# Shaping a minibinder against a pentatricopeptide repeat protein

A tryptophan near the start of the target chain offers its broad ring to a binder, beside a stretch of greasy helical surface fringed with arginines. The target is a pentatricopeptide repeat-containing protein from Liliopsida, possibly just one domain of it.

Target sequence: MGRRWVAVGLVGEGRRVWEGMGRRGVKKGVEHYTCMVDLLGRRGHVEEAEALIVEGMVMEEGVEPDEAMWAALLGACRVHGRVDVAERVAQRIYG

The starting 84-residue minibinder: MSEEKSALLALRFLAFVSGIYDNFPPEDLDKFEFIFNLISNGETDKLTEEQKEAIKIVAKFLNGDDIDDKEELLEIIKEVFKEQ

Folding the sequences together gives this model.
């Protein structure tokens, strides 16, 4: 059993990949954001996924997330019972 | 393969596994972790030819190319890496 995934988890491994890209100067594209948001959302880290979109894509990269990415985040909020995050995200999209 | 692409495939693999994670016994999860490390690090020099071919199939699946069925992918992984 002494595997890294048992100790760190899937999200932890994703963060290692993400942070390693930064250290090596590897550019993070829309597809990287999509996969990371998907991973975070599936594992219930919905605030972190929201921050990745808002702070990473929109503020840092100047890239507009498409409707599919926002829908994936809202879907994750629904699955994990995070009405608070869903309301905040919906306010940003529609309000 | 570029570092940008390698990182993308690694993240796609984690997202894929995260969707099926709770459905596997621990020994199958070790196989997924092994494959993840190969994708992330590109270390293939000690693999059997069968294992190298399985990694190509996984990579094609993650790129959306030739494999139609997640069950087929899972069976290949289980069979080829059954002693990992």

Every structure and outcome here comes from computer prediction, not from the bench. Each mutant alters the incumbent, the best binder so far, and is compared with it. At the outset, the binder's first helix lies along the target's helices, while its second meets the target's Trp5.

## Along the two helices

What does E3R + A7L + F36M do?

Result: the mutant is inferior by the score. Binder Glu3 forms a salt bridge with target Arg24, whereas Arg3 puts two positive charges together. Leu7 adds contact with target Val26, but Met36 keeps only target Trp5, giving up the Glu13 and Val17 that phenylalanine reaches. Repulsion and thinner packing may both contribute.

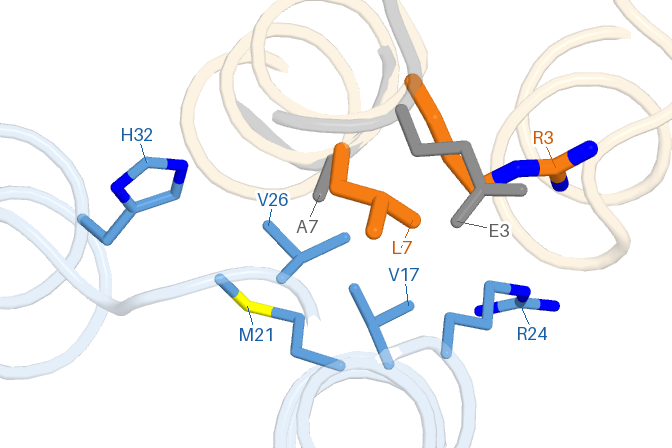
A7L and E3R near target Met21, Arg24 and Val26, with old side chains gray, new ones orange and target residues blue. Dashes in these pictures mark polar contacts in a single prediction; a bond that most other predictions lack is treated as absent in the text.

How does E4D + D30Y compare?

Result: the change is predicted to be neutral, so the incumbent stays. The shorter Asp4 leaves target His32 for Val26, and Tyr30 gives up a salt bridge with target Arg3, merely grazing Gly2. Neither original contact seems essential.

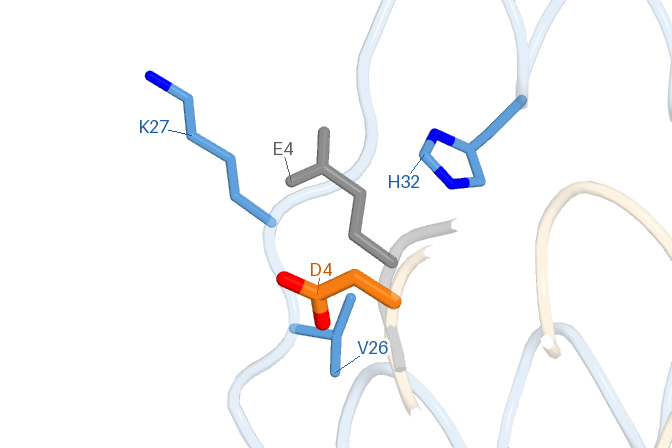
E4D beside target Val26, Lys27 and His32.

## The middle of the first helix

What follows from L11W + L14A + Y21F?

Result: the mutant falls far behind in the prediction. No reliable pose emerges, so there are no new contacts to read. In the incumbent, Leu11 nestles against target Gly14, Val17, Trp18 and His32, and Leu14 against Trp5, Glu13 and Leu39. Tryptophan may overfill one hollow while alanine empties the other, and Y21F cannot be judged separately.

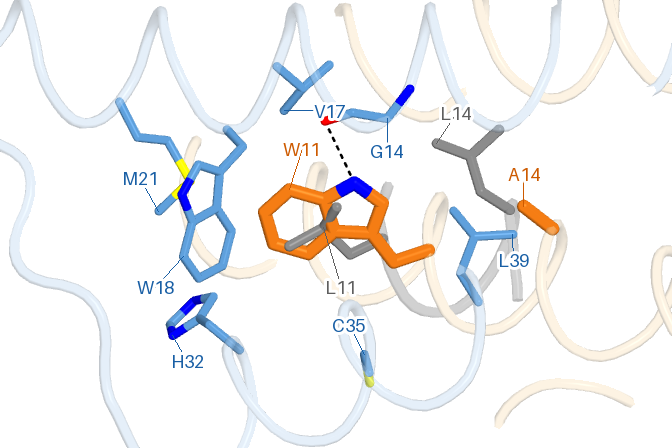
L11W and L14A among target Gly14, Val17, Trp18 and Leu39.

And L8Q + L14W + F36I?

Result: the predicted effect is negative. Gln8 loses target His32, Trp14 trades target Leu39 for Leu10, and Ile36 retains only target Trp5. Binder Arg12 also loses its salt bridge with target Glu31. These new shapes probably fit the surface less closely.

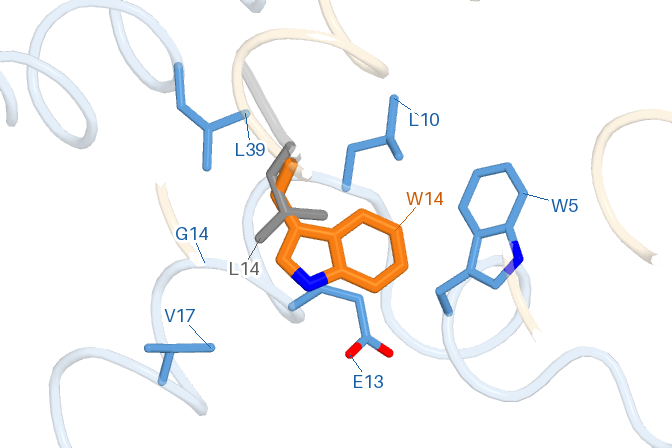
L14W with target Trp5, Leu10, Glu13 and Leu39.

## Around the target's tryptophan

Where does A7H + A10F + E33S land?

Result: it comes out behind in the prediction. Binder Glu33 normally lies against target Arg3, Arg4 and Trp5, hydrogen bonding to the backbone of the latter two. Ser33 bonds instead to target Glu13 and Arg16, while His7 and Phe10 press on target Val17. Binder Leu14 and Phe32 both leave the target's Trp5, suggesting that the added bulk shifts the binder.

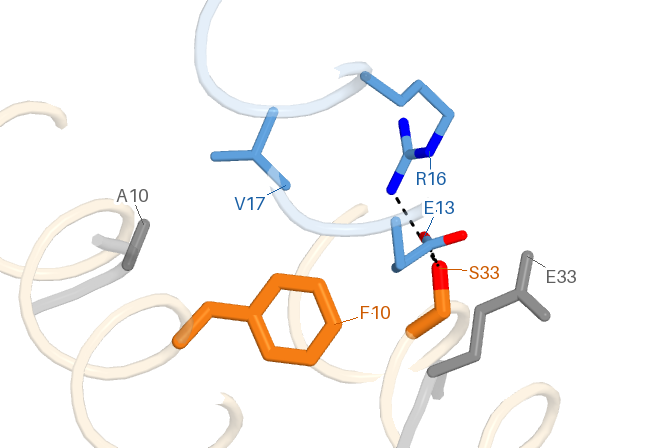
E33S and A10F near target Glu13, Arg16 and Val17, with the old binder laid onto the new pose.

What about E33V + F36H?

Result: this pair is predicted to be deleterious. Val33 touches target Gly2 and Trp5, but its side chain cannot form the glutamate's hydrogen bonds. His36 gains a hydrogen bond to target Glu13 and loses Val17. The new polar contact apparently does not repay those losses.

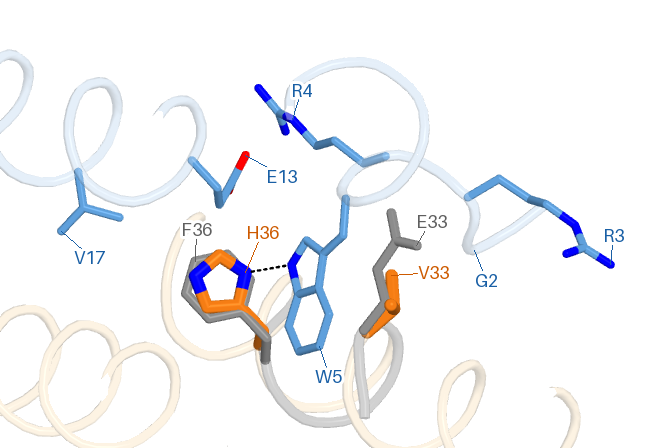
E33V and F36H around target Gly2, Trp5, Glu13 and Val17.

How does L8A + F16L + E33W fare?

Result: the mutant is superior by the score, and all three mutations carry forward. Trp33 gives up the backbone hydrogen bonds but spreads across target Met1, Trp5 and Glu13. Ala8 still reaches target Glu31 and His32, and position 16 has no lasting contact before or after. Broad ring packing could substitute for hydrogen bonding, though no single mutation can claim the gain.

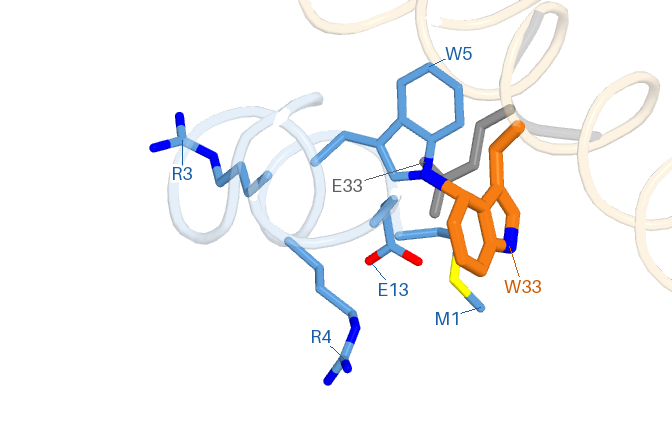
E33W beside target Met1, Arg4, Trp5 and Glu13.

## From end to end of the first helix

What happens with Y21V + D65M?

Result: the predicted effect is positive, making this the incumbent. Tyr21 touches target Trp5 and Leu10, while the compact Val21 keeps only Leu10. Loop position 65 makes no sustained contact either way. Binder Ala10 settles against target Val17, but Asp22 loses a salt bridge with target Arg43. The contacts do not readily explain the gain.

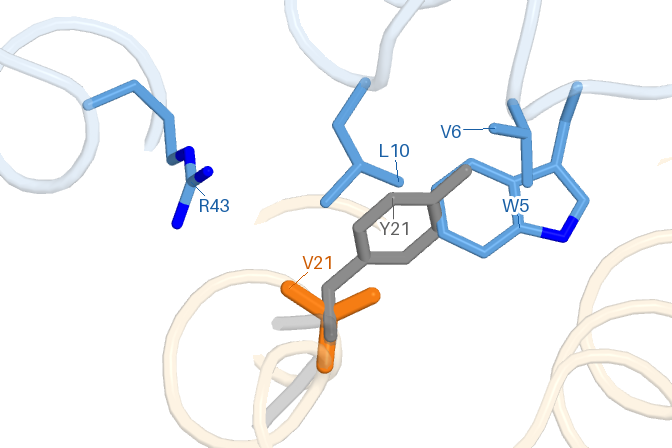
Y21V near target Trp5, Leu10 and Arg43.

What does A10L + L16V + V17A bring?

Result: the combination is inferior by the score. Leu10 meets target Val17 just as alanine does, and position 16 still only brushes target Arg42. Shrinking binder Val17 to alanine largely removes its contact with target Leu10, and binder Phe36 loses target Val17. Looser hydrophobic packing is a plausible cause.

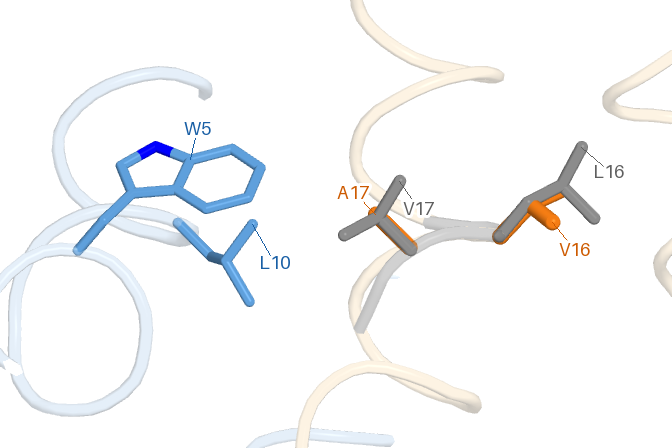
V17A and L16V, shown with target Trp5 and Leu10.

How about E4F + L14H?

Result: the predicted effect is strongly negative. Phe4 keeps its backbone hydrogen bond to target His32 and spreads onto Gly29 and Glu31. His14, however, loses target Leu39, and binder Leu11 loses target Trp18. A polar ring may suit this greasy center poorly, and extra contact at the edge does not rescue it.

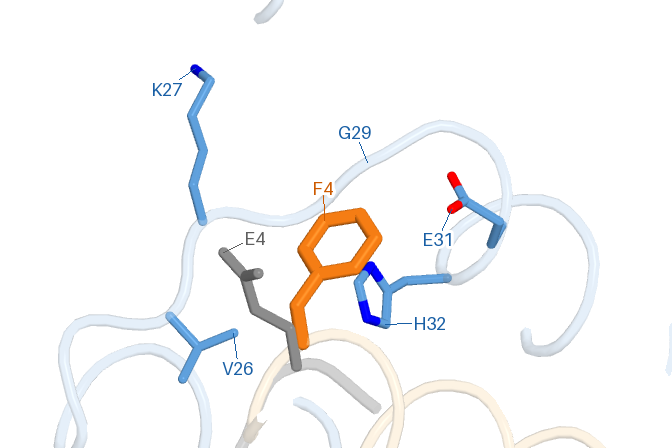
E4F against target Val26, Gly29, Glu31 and His32.

What is the effect of A7L + L11A?

Result: it is predicted to be severely deleterious. The binder has no dependable placement. Alanine is probably too short to fill Leu11's hollow by target Gly14 and Trp18. Leu7, facing target Met21, appeared earlier in a mutant that kept its pose, which points toward position 11.

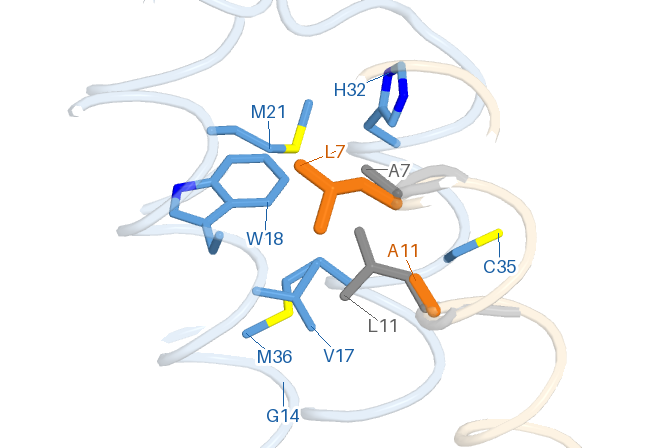
L11A and A7L near target Gly14, Trp18 and Met21, with the mutant laid onto the earlier design's pose.

## The arginine borders and their neighbors

Where does R12Q + S18L + D22A leave the design?

Result: it is far inferior by the score. The pose becomes uncertain. In the incumbent, Arg12 rests on target Cys35, Ser18 makes a backbone hydrogen bond with target Arg43, and Asp22 lies just within that arginine's reach. Leucine might crowd this polar spot, but the causes cannot be separated.

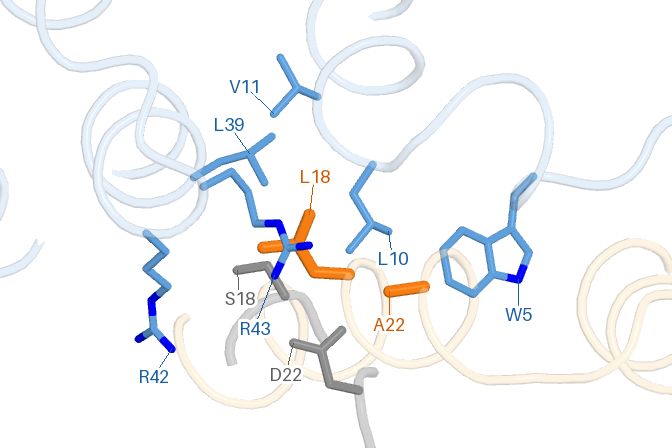
S18L and D22A near target Leu39, Arg42 and Arg43, with the mutant laid onto the earlier design's pose.

What comes of D30R + W33E + T48S?

Result: the mutant comes out far behind in the prediction. Glu33 exchanges the tryptophan's contact with target Glu13 for Arg3 and restores the hydrogen bonds to the target backbone. Positions 30 and 48 have no persistent contact, and binder Ala10 loses target Val17. Arg30 might be unwelcome near the target's arginines, but the contacts leave so large a drop unexplained.

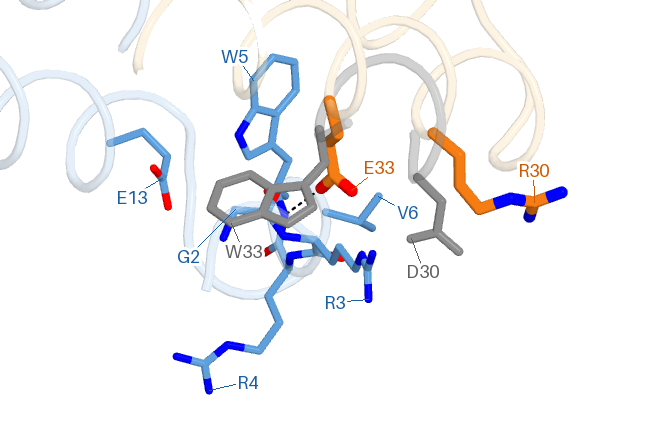
W33E and D30R, shown with target Arg3, Arg4, Trp5 and Glu13.

How does G19D + P25S + L29M perform?

Result: these mutations are predicted to be deleterious. Asp19 and Asp22 gain salt bridges with target Arg42 and Arg43, and Met29 reaches target Trp5, while binder Ala10 again loses target Val17. Ser25 stays clear of the target. Replacing glycine and proline may disturb the turn between the binder's helices, a cost that contacts would not show.

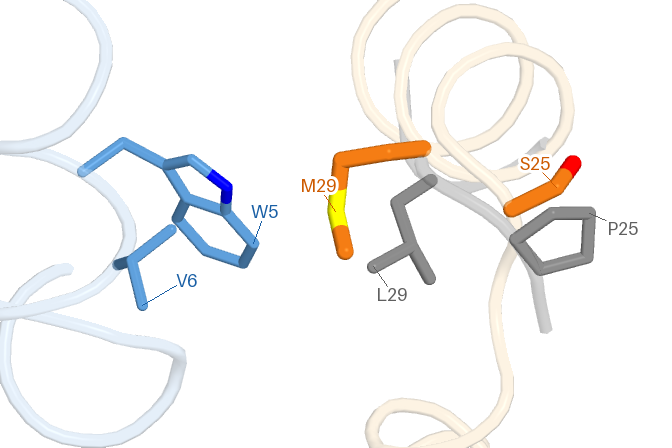
L29M and P25S, shown with target Trp5 and Val6.

What does L11E + A15I + S18G produce?

Result: the predicted effect is heavily negative. No convincing pose forms. Glu11 would bury a charge in leucine's hydrophobic seat, Ile15 would add bulk where alanine fits against target Asp38 and Leu39, and Gly18 could loosen the helix. Any of these might contribute.

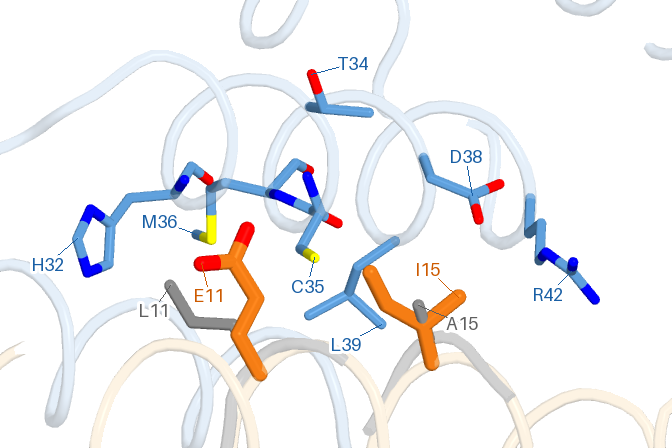
L11E and A15I near target His32, Asp38 and Leu39, with the mutant laid onto the earlier design's pose.

And what of I20F + L29M + W33E?

Result: the mutant comes out ahead in the prediction, and all three mutations are kept. Glu33 lies against target Gly2, Arg4 and Trp5, hydrogen bonding to the backbone of Arg4. Met29 only skims target Trp5, and Phe20 makes no regular contact. Binder Asp22 regains its salt bridge with target Arg43 as Ser18 loses its hydrogen bond there. W33E and L29M each also appeared in a losing mutant, so their value seems to depend on the accompanying changes.

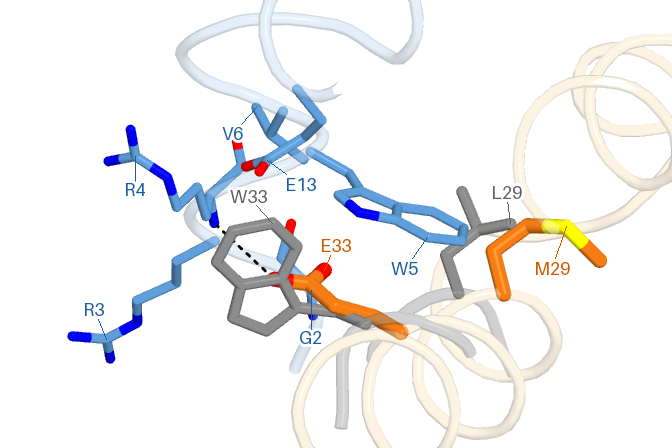
W33E and L29M beside target Gly2, Arg4 and Trp5.

## What the target asks of a binder

That mutant is the overall best, far superior to the start by the score and with a confidently predicted interface. It carries L8A + F16L + I20F + Y21V + L29M + D65M, with position 33 back at glutamate.

Its sequence: MSEEKSAALALRFLALVSGFVDNFPPEDMDKFEFIFNLISNGETDKLTEEQKEAIKIVAKFLNGMDIDDKEELLEIIKEVFKEQ

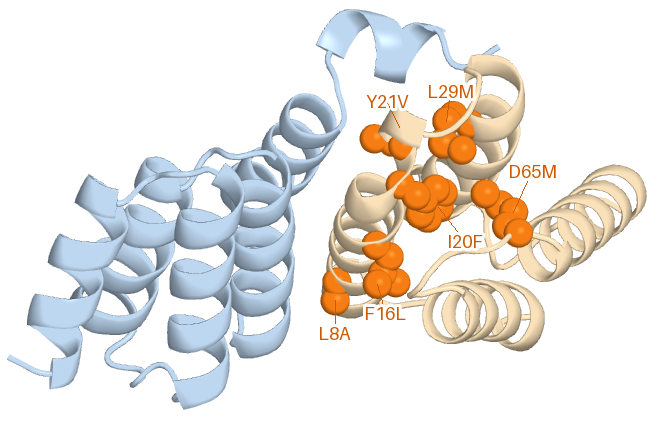
The whole final complex, with the target pale blue, the binder pale orange and side chains that differ from the start as orange spheres.

The predictions favor a hydrophobic center of well-matched sizes. Binder Leu11 sits by target Gly14 and Trp18, Leu14 reaches target Leu39, and Phe36 spans target Trp5, Glu13 and Val17. Every mutant altering one of these loses ground, though always with other mutations present. Small residues at binder positions 7, 8, 10, 15 and 18, and valines at 17 and 21, complete the favored face.

Around the edge, the predictions favor acidic partners for the target's arginines: binder Glu3 for Arg24, Asp22 for Arg43 and Asp69 for Arg42. Position 33 accepts either a glutamate that bonds to the target backbone or a tryptophan that covers target Trp5. They argue against resizing the central leucines or making them polar, placing positive charge beside target Arg24, and counting on extra edge contacts to make up for a poorly fitted center.